Q: The target is an alpha-carbonic anhydrase domain-containing protein from Ligilactobacillus agilis, possibly just one domain of it: MSKLDYQLQDQWPRLSNLESPINIATPTCQFKSVADQPLTVNLTSGLVKKKDRTNGPQFLLTGTIQLGKKTYFLQKMHFHDGSEHYLNQQPAKCELHFVCQDSKKHTLVLALLANISEEAPKRNWDSLYKGQATTSAFCNFFEKQLAYYQYQGSLTTPPLLPDVTWVVLAQPTTINPSDYQIIHQDYPDNHRQLQDLKQRTITYYTY

The starting design is a 72-residue minibinder: QELTEDERDEREYQRIMRKAFKAGRRLRAAERRYKKAKGKSKAAAKRAYEKARRALKAIVEEARTEYPELFL

Computed backbone of the complex, before any changes:
Amino acid sequence: MSKLDYQLQDQWPRLSNLESPINIATPTCQFKSVADQPLTVNLTSGLVKKKDRTNGPQFLLTGTIQLGKKTYFLQKMHFHDGSEHYLNQQPAKCELHFVCQDSKKHTLVLALLANISEEAPKRNWDSLYKGQATTSAFCNFFEKQLAYYQYQGSLTTPPLLPDVTWVVLAQPTTINPSDYQIIHQDYPDNHRQLQDLKQRTITYYTY
Amino acid sequence: QELTEDERDEREYQRIMRKAFKAGRRLRAAERRYKKAKGKSKAAAKRAYEKARRALKAIVEEARTEYPELFL
């Protein structure tokens, strides 16, 4: 099965003018208190099933994301080697996407940017890619009160579906080099280039 | 003989992806013609562009409605 070729991404058909990923410039955001719309993530413990797709491996997860009073149901997560979003013109080494839907099939993607640190705990993502991991592979990413950016965009792989609520955690995390190596070896550089923000407002929910 | 669930899902994903790529190319071509059109031909070019847009949108709605787990 041939994987999607990111070197040909400029040929991917576009469905919307309001696409992702974007650069998030914090000074230009609308500021709101995280207390006005708290973000809570609850992963359901269990085995993580791997499904291979042309847009890379998808790791099936269950759980909930509360965004204020709205409930989204976690469907899966996947990785991008090289971050897709930039924060203040700075990329990260990779980006994790936790993909959710509400009861009306509206899509939310929770994005977590990650950089490499030798001090980061080893998560044994080799086992994740072998279909042998549990949700513990993602432990502690969501243990703290979460500040985040919210904007409307698209999926970042074809068919680039529109009307996606993006929630990008404001603080990048760190991952161990051994875990990053697994992402990079499997599907290197599978990130879409930045798209024009256009007239969209980004809201920064912070303390 | 019988496809696994994963093989059936992948075939449907690829089928819809091919339809979306084809419709996307047609939409881009219609958009270019609309942007270049002048005078009386601009109204016809606009209608062709909107028809191409609706065709691609229908494929996207099929993906979201019929195969939500595949197109997240």

How does it sit?

A: All structures and outcomes here are computed predictions, with no binding measurements behind them. On the binder's first helix, Asp9 forms a salt bridge with target Arg53, while Met17, Phe21 and Arg28 lie against the target's Pro158–Pro159, Pro13 and Arg14, respectively. On the second, Leu56 meets target Leu15 and Val60 meets target Pro162. The binder's tail adds contacts through Phe71 and Leu72.

Q: Binder Asp6 has no lasting contact, and Arg64 grazes target Lys105, Leu161 and Asp163. What happens to binding with Asp6Phe and Arg64Gln?

A: It likely stays put, so the start remains the incumbent, the design each trial builds on. Gln64 rests against target Leu161, while Phe6 finds no steady partner. Binder Glu69 gains a salt bridge to target Lys51, and Leu72 leaves target Val99, possibly an even trade.

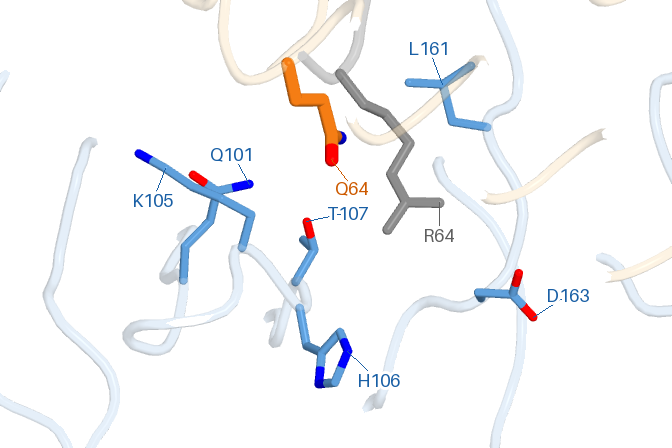
Arg64Gln near target Lys105, Leu161 and Asp163, with the old side chain gray, the new one orange and target residues blue. In every panel, a dashed line is a polar contact in that particular model; the discussion ignores those that don't recur across predictions.

Q: True or false: Leu56Met, at the contact with target Leu15, strengthens binding.

A: False; predicted binding is essentially unchanged. Methionine also touches Leu15, so either hydrophobic side chain seems to serve.

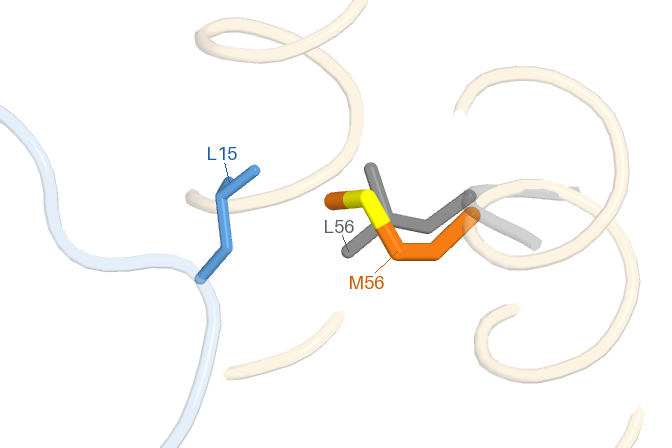
Leu56Met beside target Leu15, with the old binder overlaid on the new pose.

Q: True or false: with Asp6Gln, at that unengaged first-helix position, the binder no longer binds as well as the incumbent.

A: False; it is predicted to bind about as well. Gln6 reaches target Met1, which apparently adds little.

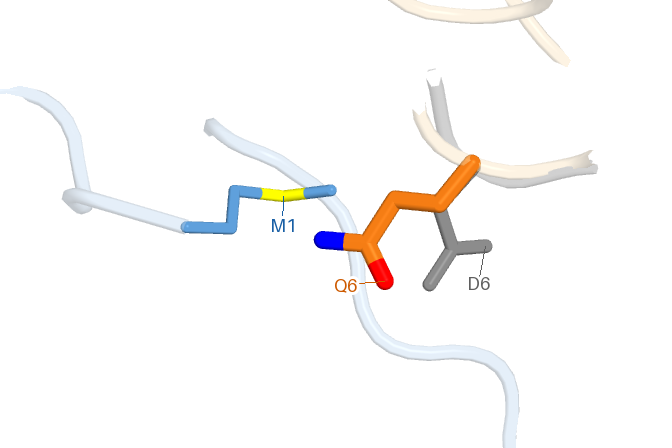
Asp6Gln beside target Met1, with the old binder overlaid on the new pose.

Q: Binder Asp9 pairs with target Arg53. Can you predict the effect of Asp9Glu on complex formation?

A: It is predicted to be about the same. The longer acid bridges both Lys51 and Arg53 of the target, but surface salt bridges often yield little because water competes for the charges.

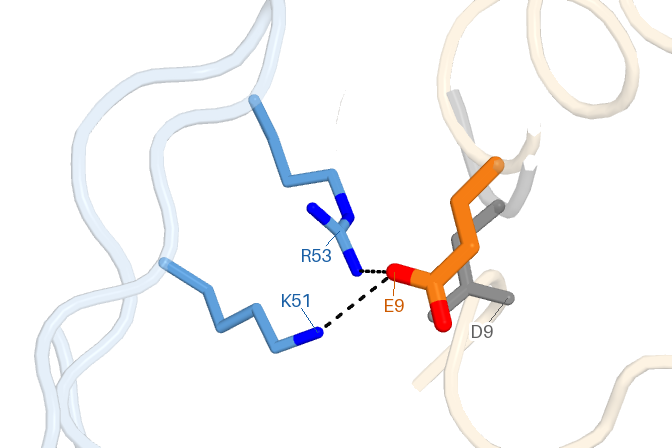
Asp9Glu with target Lys51 and Arg53.

Q: Binder Ala20, in the first helix, has no regular partner, and Glu69, in the tail, brushes target Lys76. Could Ala20Lys with Glu69Gln weaken the interaction?

A: Yes, it is predicted to weaken. The binder can no longer be placed reliably, so contacts cannot explain the loss, and neither mutation can be singled out.

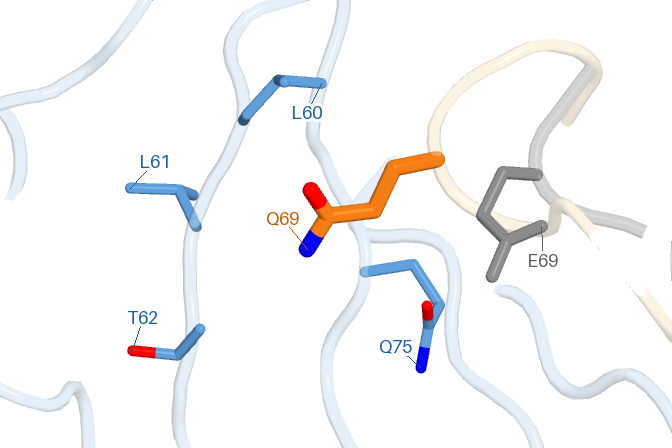
Glu69Gln with target Leu60, Leu61, Thr62 and Gln75.

Q: Binder Val60 leans on target Pro162. How is binding affected by Val60Gln?

A: Positively, by a large predicted margin, and this becomes the incumbent. Gln60 lies against target Leu161 and hydrogen-bonds to the backbone of Pro159 and Leu160. Its amide probably satisfies polar groups on that loop, as valine cannot. The first helix gains too: Tyr13 meets target Thr54, Ala20 meets target Pro13, and Arg28 bonds to the backbone of target Gln11.

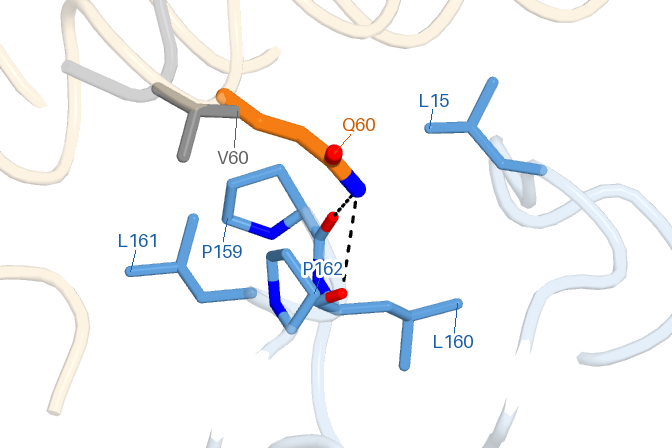
Val60Gln with target Leu15 and Pro159 through Pro162.

Q: What happens to binding when Gln60Tyr replaces that backbone-bonding amide?

A: It likely stays put, and glutamine is kept. Tyr60 hydrogen-bonds to the backbone of target Pro13 and Pro159 and nestles among Leu15, Pro159, Leu161 and Pro162. Its hydroxyl plausibly stands in for the amide.

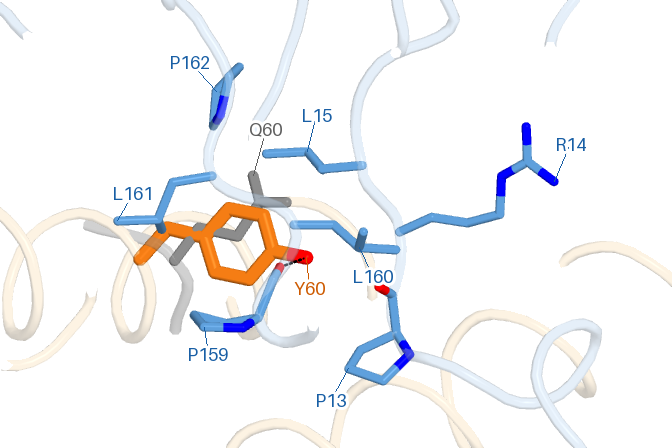
Gln60Tyr with target Pro13 through Leu15 and Pro159 through Pro162.

Q: True or false: Gln60Ile, putting a hydrocarbon against the same loop, strengthens binding.

A: False; predicted binding gets much weaker. Ile60 touches target Leu15, Pro159 and Leu161, but its side chain cannot hydrogen-bond, which is the likely cost. Binder Tyr13, Ala20 and Arg53 also lose contacts.

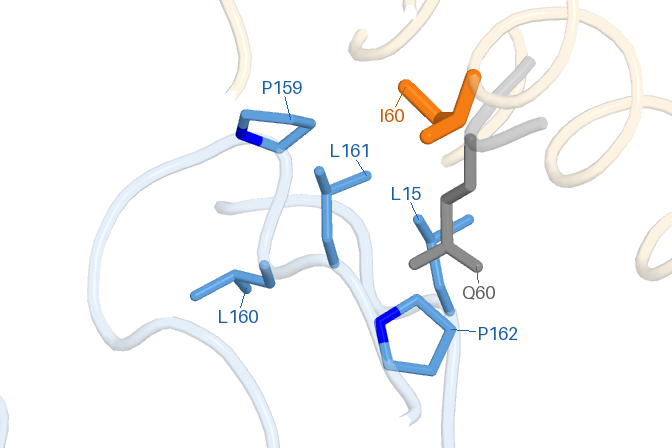
Gln60Ile with target Leu15 and Pro159 through Pro162.

Q: Binder Tyr13 rests on target Thr54, and Gln60 holds the loop backbone. True or false: with Tyr13Lys and Gln60Tyr, binding falls below the incumbent's.

A: True, it is predicted to bind less well. Lys13 only skims target Arg53 and Asn55, while Tyr60 bonds to the backbone of target Pro159. Since Gln60Tyr alone is neutral, suspicion falls on the lysine, which gives up Thr54 and brings a positive charge near an arginine.

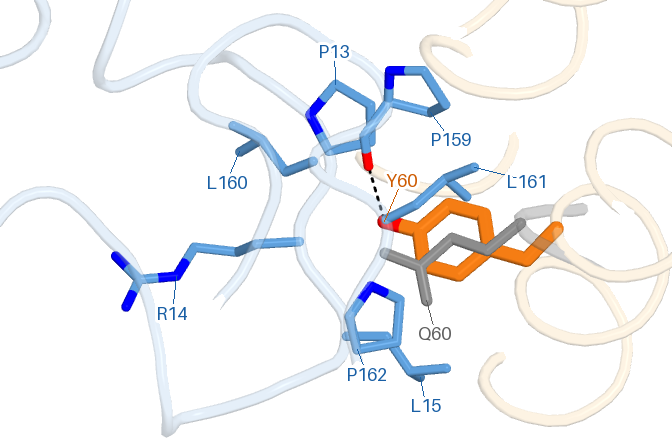
Gln60Tyr in the double mutant, with target Pro13 through Leu15 and Pro159 through Pro162.

Q: Binder Gly24, in the first helix, just reaches target Pro13. What do you predict for complex formation with Gly24Leu?

A: It is predicted to be strongly disfavoured. No dependable binding arrangement emerges. Perhaps the helix passes too close to the target here to fit a leucine.

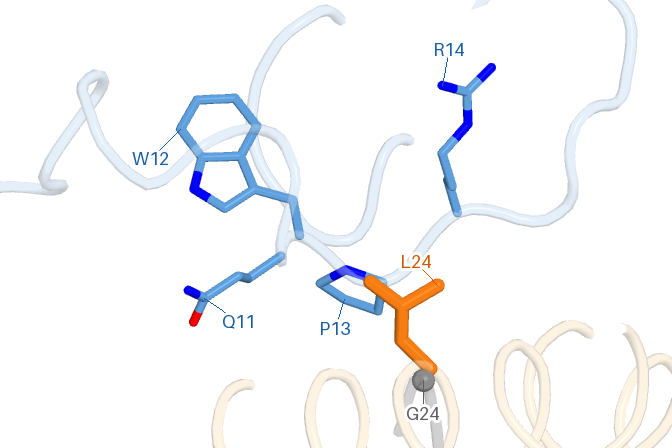
Gly24Leu overlaid on the earlier design's pose, with target Gln11 through Arg14.

Q: Could Gln60Arg, at the contact with target Pro159 and Leu160, weaken the interaction?

A: Yes, it is expected to weaken it greatly. Arg60 lies along target Leu15, Leu161 and Pro162 without bonding to the backbone. Arginine can donate hydrogen bonds, so its length or charge may be the obstacle.

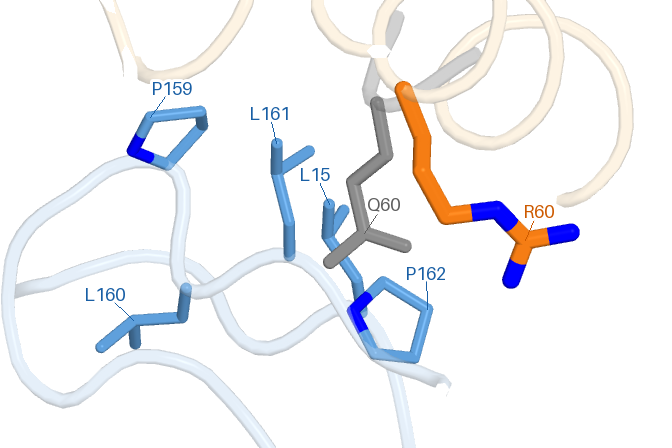
Gln60Arg with target Leu15 and Pro159 through Pro162.

Q: In the incumbent, Leu56 covers target Pro13, Arg14 and Leu15, a helical turn from Gln60 and its backbone bonds. How is binding affected by Leu56Asn with Gln60Asn?

A: Very negatively in the prediction, which leaves the binder's placement uncertain. Asparagine may be too polar at 56, too short at 60, or both; this trial cannot separate them.

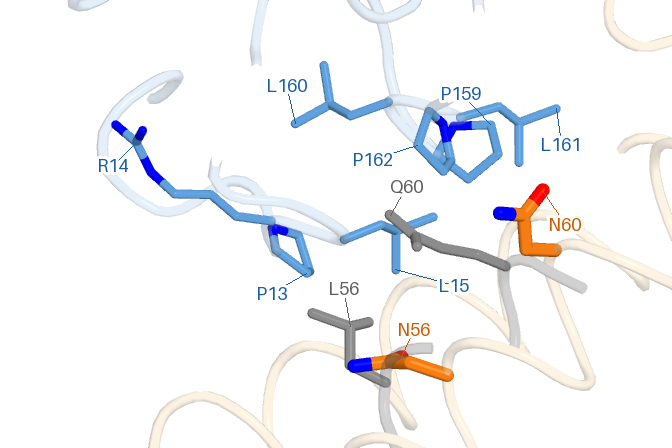
Leu56Asn and Gln60Asn with target Pro13 through Leu15 and Pro159 through Pro162.

Q: Binder Lys57, in the second helix, touches target Leu15. What happens to binding in the Lys57Trp variant?

A: It is predicted to hold level. Trp57 keeps that contact, suggesting that lysine's carbon chain already suffices. New contacts elsewhere, including a salt bridge from binder Glu10 to target Arg53, bring no clear benefit.

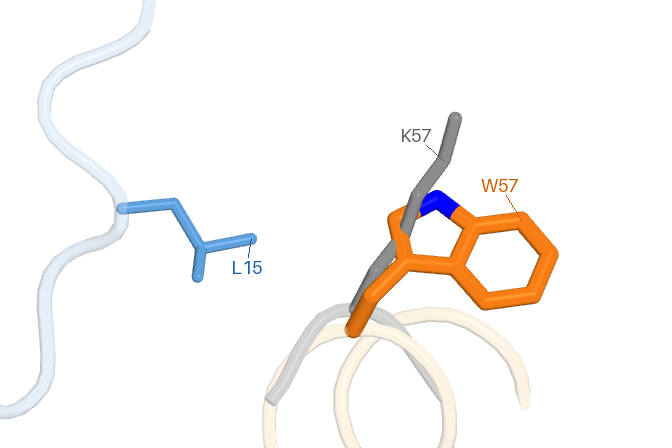
Lys57Trp beside target Leu15.

Q: The binder's own Arg53 hydrogen-bonds to target Asn17 and the Leu15 backbone and, like Lys57, lies against that leucine. True or false: Arg53Ala with Lys57Leu strengthens binding.

A: False; modelled binding hardly changes. Leu57 rests on Leu15, Ala53 scarcely reaches it, and binder Gln14 gains a hydrogen bond to target Thr54. The arginine's bonds may be dispensable, or the other changes may compensate.

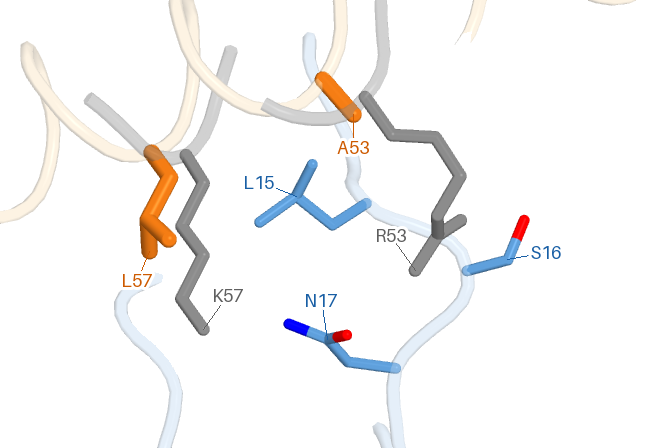
Arg53Ala and Lys57Leu with target Leu15, Ser16 and Asn17.

Q: True or false: with Gln60Thr replacing the loop-bonding glutamine, the binder no longer matches the incumbent.

A: True, it is predicted to bind far less well. Thr60 touches target Leu15 and Leu161 but makes no backbone bond, probably because its hydroxyl cannot reach far enough.

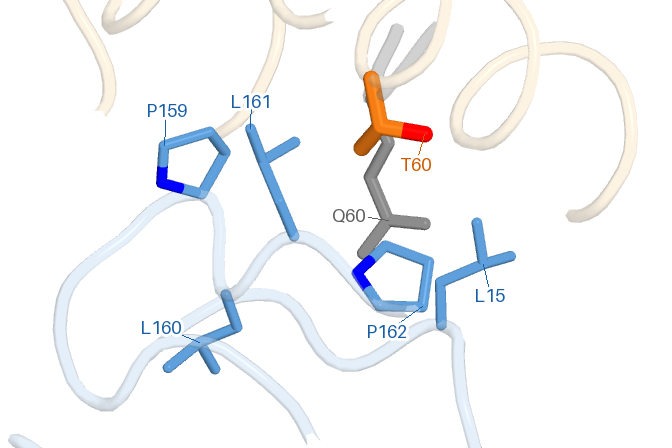
Gln60Thr with target Leu15 and Pro159 through Pro162.

Q: In the binder's first helix, Tyr13 contacts target Thr54, while Arg32 has no stable partner. What do you predict for complex formation with Tyr13Glu and Arg32Lys?

A: It is predicted to be favoured, making this the incumbent. Glu13 lies against target Arg53 and Thr54, hydrogen-bonding to the threonine's side chain and backbone. A negative charge plausibly suits the nearby arginine, consistent with the loss seen with lysine here. Lys32 stays unengaged, so Glu13 is the likelier contributor, though no trial isolates it.

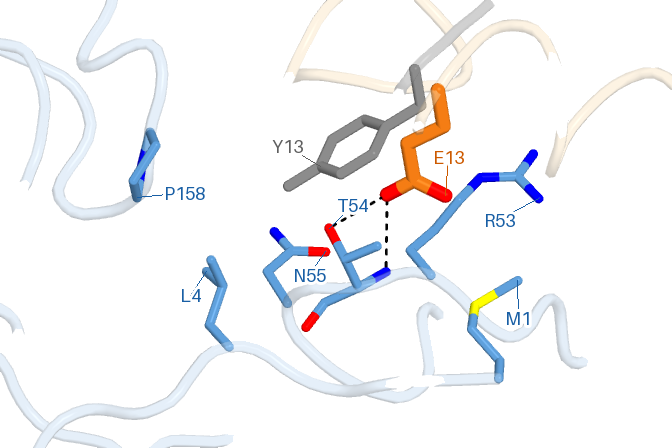
Tyr13Glu with target residues including Arg53, Thr54 and Asn55.

Q: Which design comes out best overall?

A: The one carrying Tyr13Glu, Arg32Lys and Val60Gln. It has a confidently modelled interface and is predicted to bind far better than the start: QELTEDERDEREEQRIMRKAFKAGRRLRAAEKRYKKAKGKSKAAAKRAYEKARRALKAIQEEARTEYPELFL

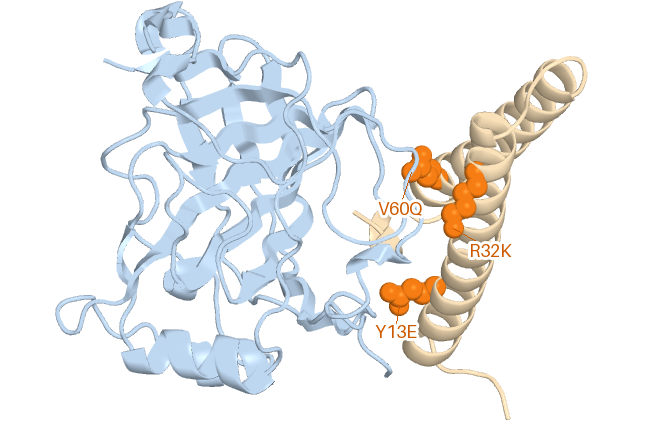
The whole final complex, with the target pale blue, the binder pale orange and the side chains changed by Tyr13Glu, Arg32Lys and Val60Gln as orange spheres.

Q: What does this target want from a binder?

A: Above all, the predictions favour a side chain at binder position 60 that hydrogen-bonds to the target backbone around Pro159. Glutamine and tyrosine manage it; valine, isoleucine, threonine and arginine do not. At binder position 13, they appear to favour glutamate, facing target Arg53 and Thr54.

Around these lies hydrophobic contact: binder Met17 and Phe21 against target Pro158, Phe21 also against target Trp12 and Pro13, and leucine or methionine at 56 against target Leu15. Binder positions 6, 9, 53, 57 and 64 tolerate the mutations tried, so extra contacts alone do not promise a gain. The predictions argue against bulk at binder Gly24, probably lysine at 13, and the pairs Leu56Asn with Gln60Asn and Ala20Lys with Glu69Gln.